Reading substitutions in a minibinder for a phage head-tail adaptor

The target is a phage head-tail adaptor from Desulfovibrio.

Target sequence: MMDISFLLDGPDFCVSFTVLRRAETVDDKGRAGHSEEAQSMTGVVQPAGPRELERLPEGERDRETLSIYTRTPLRVGNVDAGTAADIVVYGGGRYTVSAVETWPGYTRALAQRERPLG

Starting binder sequence: SYFFNVDENGNATPEDPDDSDADMIALDLIAILALMLLERRGITTSARVEAEQDKDGTLILYLYPKSLKKSDKFIYYLRPDQ

This is the structural model for those sequences.
């Protein structure tokens, strides 16, 4: 097995993006909300390919989707743990992380374009 | 050494179907990088890729673009301390 995680340490292939890390909160009145922290990350960011898109539900495959390789773990969200999926801000768009694979030294993730508000 | 084909969209197809899932994830990343490297040379065709890693951890990529003769290749040495 090759160890290629070092390719994510240099600038030759990586771009910068912002991750909005959110967690579900409940205020004193029982209302749902979230906390949000922004952090800068780097990684390889590309449009998702057909093989990668097959891992998504069929109803989700028509949204603009990014494939992301990065050193830093990303979250798909966990209702039981009260964590929301991470939001990737890249190229003027917001993308919700929908799938994550954690491997030694790096994360591979899919993030789907948020639908327009309204 | 790992041998795989990369189409113009970055999809990798290994020549050995017995490669592990972990190796497939690495090949997907290498396929993306192979296309980036070829694009820097003005080449946008599919390619055959040979990837190997030496004892020092250097990744050696042999890129064989379909637009060129089979004997023509580009070789990249990607070192961990770069």
């Amino acid at each position: 097995m090759m160890d290629i995680s070092f390719l994510l340490d240099g600038p030759d292939f990586c771009v910068s993006f912002t991750v909005l890390r959110r967690a579900e909160t409940v205020d004193d009145k029982g209302r749902a909300g979230h906390s949000e922290e922004a952090q800068s990350m780097t990684g390889v960011v590309q449009p998702a390919g057909p093989r990668e898109l097959e891992r998504l539900p069929e109803g989700e495959r028509d949204r603009e989707t990014l494939s992301i390789y990065t050193r830093t773990p990303l979250r798909v969200g966990n209702v039981d743990a009260g964590t929301a999926a991470d939001i990737v801000v890249y190229g003027g768009g917001r993308y919700t992380v929908s799938a994550v694979e954690t491997w030694p030294g790096y994360t591979r993730a899919l993030a789907q374009r948020e639908r327009p508000l309204g | 050494s790992y041998f795989f084909n990369v189409d113009e969209n970055g999809n990798a197809t290994p020549e050995d179907p017995d490669d592990s899932d972990a190796d497939m994830i690495a090949l997907d990343l290498i396929a993306i990088l192979a296309l980036m490297l070829l694009e820097r040379r003005g080449i946008t065709t599919s390619a055959r890729v040979e990837a190997e890693q030496d004892k020092d951890g250097t990744l050696i990529l042999y890129l064989y673009p379909k637009s060129l003769k089979k004997s023509d290749k580009f070789i990249y040495y990607l070192r961990p301390d770069q």

All structures and binding outcomes here are computed predictions, untested by experiment.

Ala22, in the binder's helix, rests against target Met1 and Trp103. What does Ala22Leu do?

Prediction: The modelled interaction is about as strong as before, so the starting design stays. Leu22 makes no steady target contact, and its extra bulk appears to add nothing.

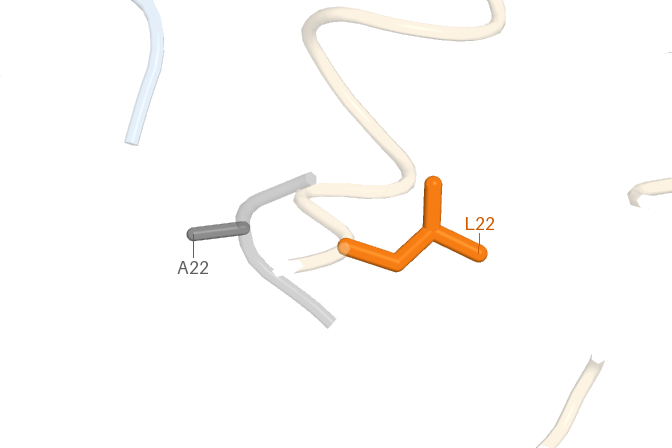
Ala22Leu, with the old binder overlaid on the new pose, the old side chain gray and the new orange; target residues, blue in other close-ups, are too distant to draw. Only one of the repeated predictions is pictured each time, with dashes for its possible hydrogen bonds; the text counts only contacts that most of the models share.

Farther along the helix, binder Leu33 touches target Leu7 and Phe13. How does Leu33Val fare?

Prediction: Predicted affinity increases, and Val33 is carried forward. Valine keeps only the Phe13 contact, but binder Leu59 now reaches target Leu7 and binder Arg40 meets target Phe13. The shorter side chain may let its neighbors settle closer.

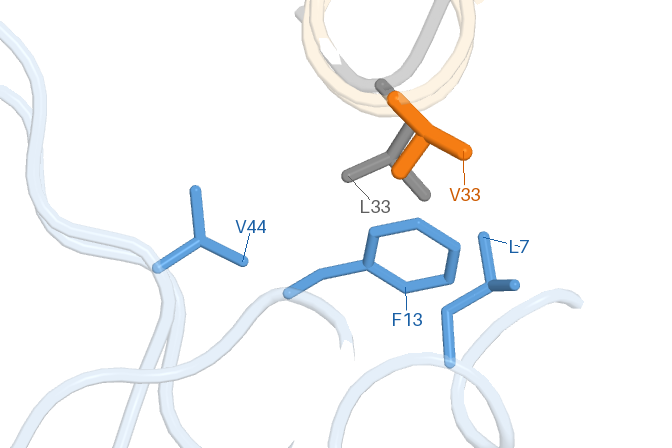
Leu33Val beside target Leu7, Phe13 and Val44.

Binder Ile32, in the helix, lies against target Gln46 and Tyr69, while binder Pro80, in a loop, touches target Phe6. What follows from Ile32Val with Pro80Val?

Prediction: The pair is computed to be unfavorable and is dropped. Val32 trades target Tyr69 for Val44, and Val80 still touches Phe6. Lost aromatic packing or a looser loop could be responsible.

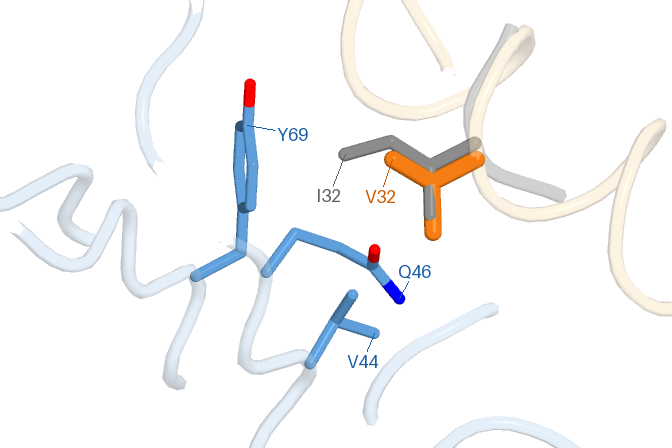
Ile32Val beside target Val44, Gln46 and Tyr69.

The binder's strand residue Asn11 grazes target Gly49 and Pro50, and its helix residue Ile30 sits against target Met2 and Ile4. What happens with Asn11Leu and Ile30Ser?

Prediction: The modelled interaction gets weaker, and neither is kept. Leu11 reaches target Arg51, but Ser30 only skims Met2 and Ile4. A small polar side chain probably covers this hydrophobic patch poorly, though its effect is not isolated.

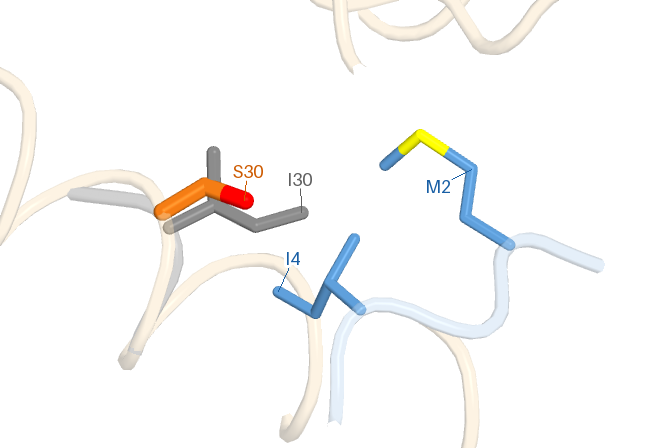
Ile30Ser beside target Met2 and Ile4.

The binder's helix places Leu29 among target Ile4, Leu7, Val44 and Tyr69. Its strand residue Gln53 touches target Met2 and hydrogen-bonds to the backbone of target Asp3. How do Leu29Trp and Gln53Arg fare together?

Prediction: Predicted affinity is far lower, and both are discarded. The binder cannot be placed reliably, so its new contacts are unknown. Tryptophan may overfill the hydrophobic pocket, and arginine may disrupt the hydrogen bond.

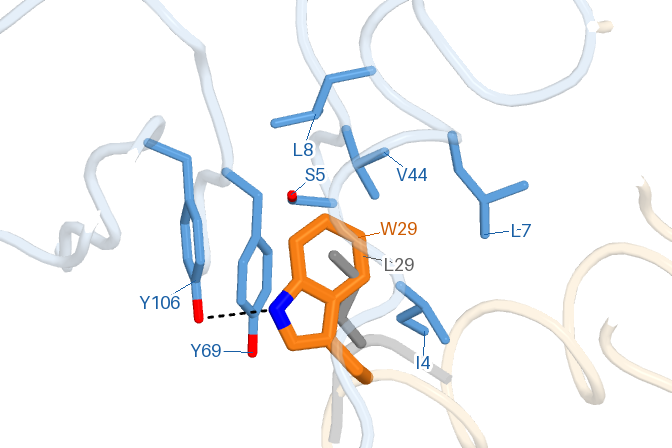
Leu29Trp with target residues including Ile4, Leu7, Val44 and Tyr69.

Binder Met36, in the helix, leans on target Phe13, and binder Arg79, in a loop, just brushes target Phe6. What comes of Met36Tyr with Arg79Phe?

Prediction: Predicted affinity decreases, so the pair is set aside. Tyr36 touches target Asp12 and Phe13, while Phe79 remains peripheral. Binder Leu37 and Arg40 both lose Phe13, and Arg40 loses its hydrogen bond to the Asp12 backbone, suggesting that the tyrosine ring displaces useful neighbors.

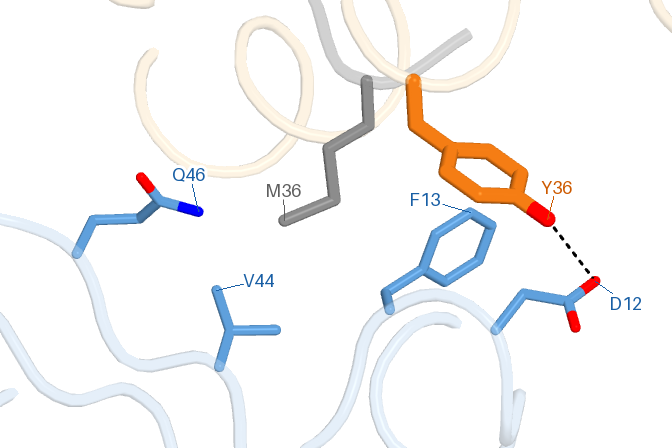
Met36Tyr beside target Asp12, Phe13, Val44 and Gln46.

Early in the binder's helix, Asp21 has no steady partner and Ile25 touches target Trp103. What is the effect of Asp21Glu with Ile25Val?

Prediction: The modelled interaction gets stronger, and both join Val33 in the best design so far. Glu21 reaches Trp103 despite lying near the like-charged target Glu101. Val25 contacts target Trp103, Tyr106 and Arg108, and binder Asp28 forms a salt bridge with Arg108. Longer reach at 21 and a closer fit at 25 may both contribute.

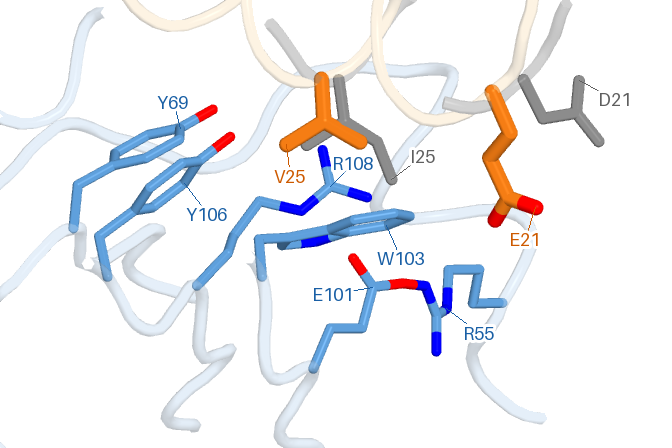
Ile25Val and Asp21Glu with target residues including Glu101, Trp103, Tyr106 and Arg108.

Binder Ile32 now touches target Val44, Gln46 and Tyr69. What if Ile32Gly removes its side chain?

Prediction: Predicted affinity is essentially unchanged, and Ile32 stays. Gly32 hardly reaches Gln46, but backbone hydrogen bonds appear between binder Val25 and target Tyr69, and between binder Asp28 and target Gln46. These may offset the lost packing.

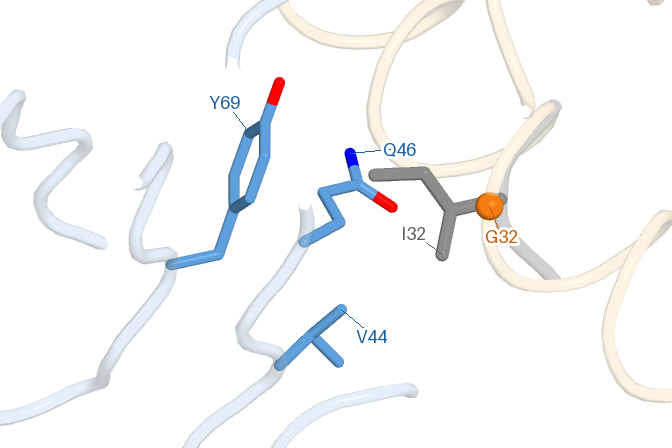
Ile32Gly beside target Val44, Gln46 and Tyr69.

On separate binder strands, Asn11 rests on target Pro50 and Gly57 grazes target Phe6. What do Asn11Gly and Gly57Trp do?

Prediction: The combination is computed to be strongly unfavorable and is dropped. No dependable binding arrangement emerges, so contacts cannot explain the result. Adding or removing glycine alters backbone freedom, but this design cannot assign the loss to either substitution.

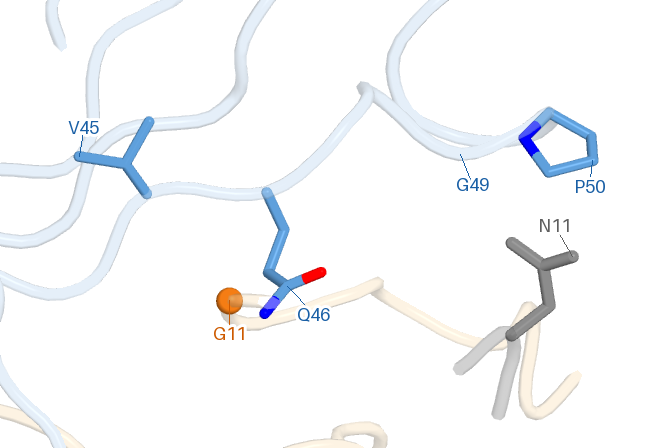
Asn11Gly, overlaid on the earlier design's pose, near target Val45, Gln46, Gly49 and Pro50.

With binder Asn11 against target Pro50 and binder Met36 against target Phe13, how does Asn11Ile with Met36Asn compare?

Prediction: Predicted affinity is lower than for the best design so far, which stands. Both new residues keep those partners, but binder Arg40 loses its Phe13 contact. Polar asparagine may suit the aromatic ring less than methionine does, although Ile11 could also matter.

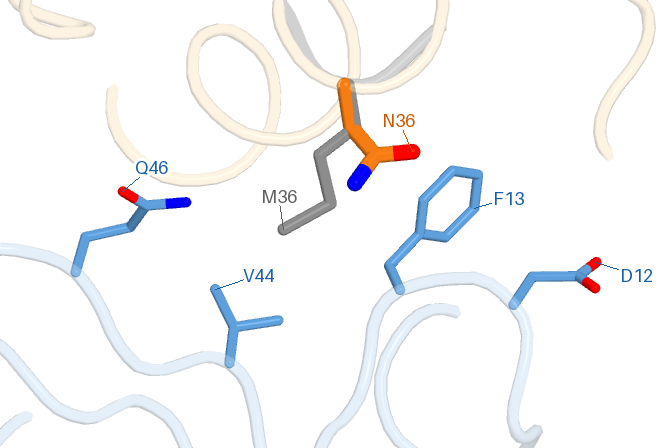
Met36Asn beside target Asp12, Phe13, Val44 and Gln46.

The binder's loop residues Asp19 and Asp81 have no steady contact with the target. What results from Asp19Ile and Asp81Asn?

Prediction: The pair is computed to be favorable, and both are carried forward. Contacts explain little, since Ile19 still has no steady partner and Asn81 only brushes target Asp9. Removing negative charges may ease repulsion from acidic target residues.

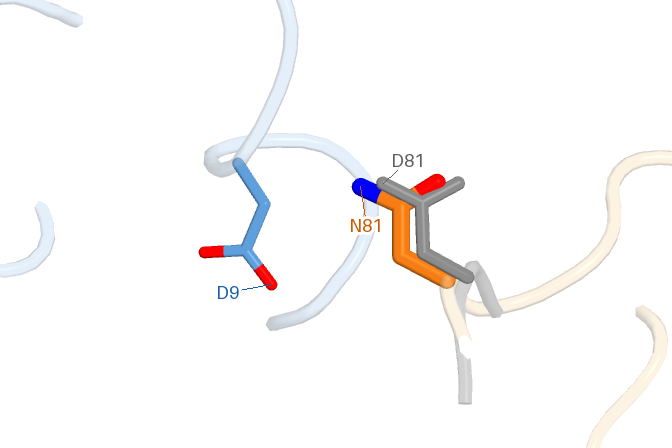
Asp81Asn near target Asp9.

Binder Leu29 nestles among target Ile4, Leu7, Leu8, Val44 and Tyr69, and one helical turn away, binder Val33 touches target Phe13. What about Leu29Phe with Val33Tyr?

Prediction: The modelled interaction gets much weaker, and neither is retained. Phe29 gains target Phe13 and Tyr106 but loses Leu7, while Tyr33 touches Leu7 and Phe13. Elsewhere, binder Glu21 leaves target Trp103, binder Leu37 leaves target Phe13, and binder Arg40 loses its hydrogen bond. The rings may prop the helix away from the target.

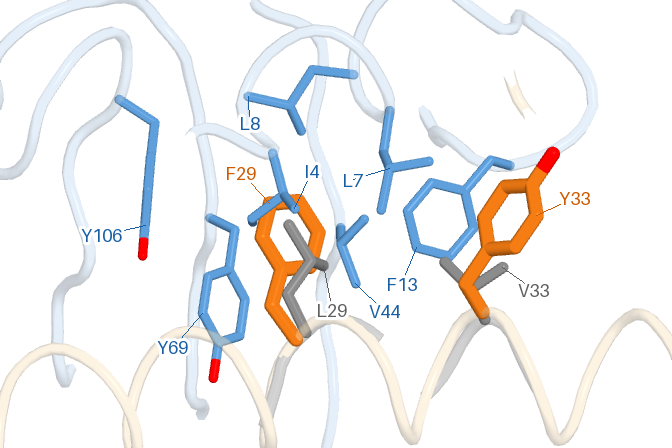
Leu29Phe and Val33Tyr with target residues including Leu7, Phe13, Tyr69 and Tyr106.

Gly10, on a binder strand, has no lasting target contact. How does Gly10Ala fare?

Prediction: Predicted affinity holds about level, and Gly10 stays. Alanine finds no partner either, which suggests this position contributes little to the interface.

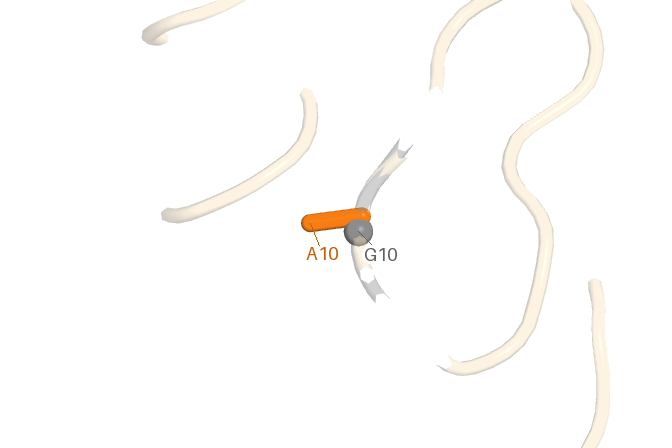
Gly10Ala, with no target residue near enough to draw.

In the binder's helix, Asp23 hydrogen-bonds to the backbone of target Met2, and Met24 lies along target Arg51. What happens with Asp23Leu and Met24Arg?

Prediction: The pair is computed to be roughly neutral and is not adopted. Leu23 replaces the hydrogen bond with packing against Met2, and Arg24 has no steady partner. Binder Gln53 and Leu59 gain contact with target Met2 while binder Ile30 loses it, so gains and losses may cancel.

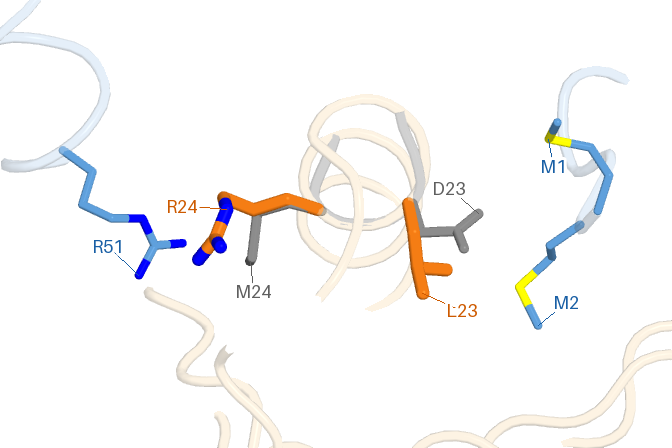
Asp23Leu and Met24Arg beside target Met1, Met2 and Arg51.

Binder Leu29 still occupies the pocket of target Ile4, Leu7, Leu8, Val44 and Tyr69. What does Leu29Met do alone?

Prediction: Predicted affinity decreases, so leucine remains. Met29 reaches target Tyr106 but gives up Val44, and binder Leu59 loses target Leu7. Leucine's compact, branched shape probably fits better than a longer, flexible chain.

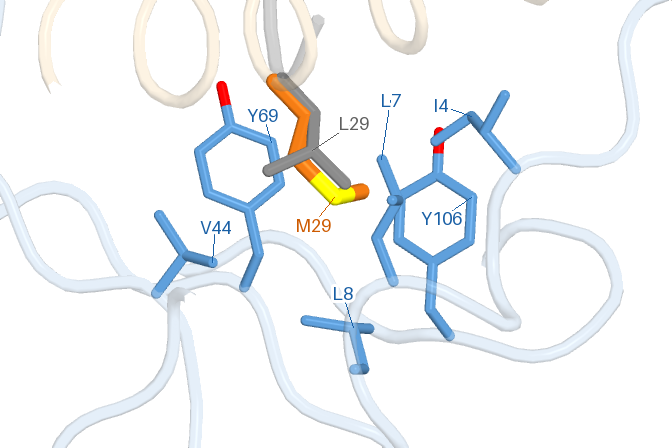
Leu29Met among target Ile4, Leu7, Leu8, Val44, Tyr69 and Tyr106.

On the binder's strands, Gly57 skims target Phe6, and Leu78 contacts target Phe6, Leu7 and Phe13. What follows from Gly57Trp with Leu78Met?

Prediction: The modelled interaction is about equally strong, and the best design so far stands. Trp57 touches target Asp3, and Met78 keeps leucine's partners. Since tryptophan is tolerated here, the earlier loss with Asn11Gly and Gly57Trp more likely reflects Gly11 or that particular combination.

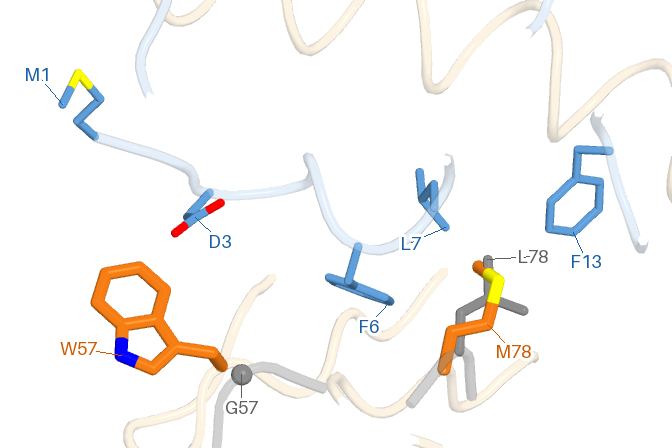
Leu78Met and Gly57Trp beside target Met1, Asp3, Phe6, Leu7 and Phe13.

The best design overall carries Asp19Ile, Asp21Glu, Ile25Val, Leu33Val and Asp81Asn. Its predicted affinity is far higher than that of the start, and its interface is modelled with confidence.

Final binder sequence: SYFFNVDENGNATPEDPDISEADMVALDLIAIVALMLLERRGITTSARVEAEQDKDGTLILYLYPKSLKKSDKFIYYLRPNQ

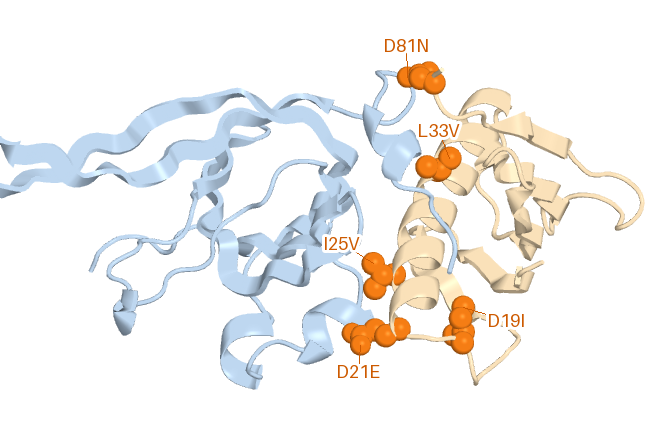
The whole final complex, with the target pale blue, the binder pale orange and side chains that differ from the start as orange spheres.

The predictions favor a binder helix that lays moderately sized hydrophobic side chains along this target. Binder Leu29 fills the central pocket, Ile30 covers target Met2 and Ile4, and binder Val33, Met36 and Leu37 surround target Phe13. Valine is preferred to leucine at 33, and binder Val25 with Glu21 suits the patch around target Trp103. From the binder's strands, Leu59 and Leu78 add hydrophobic cover for target Phe6 and Leu7.

Polar contacts border this core in the favored model. Binder Asp28 forms salt bridges with target Arg51 and Arg108, while binder Arg40 and Gln53 hydrogen-bond to the target's backbone. Uncharged residues at binder positions 19 and 81 are favored as a pair, and positions 10, 22 and 32 each tolerate a substitution without predicted gain.

The predictions argue against methionine at binder position 29. Less certainly, because the substitutions come in pairs, they also argue against aromatic rings at 29, 33 and 36, small polar residues at 30 and 36, and replacing Asn11. Overall, they favor side chains that fit their own site while leaving their neighbors' contacts room to form.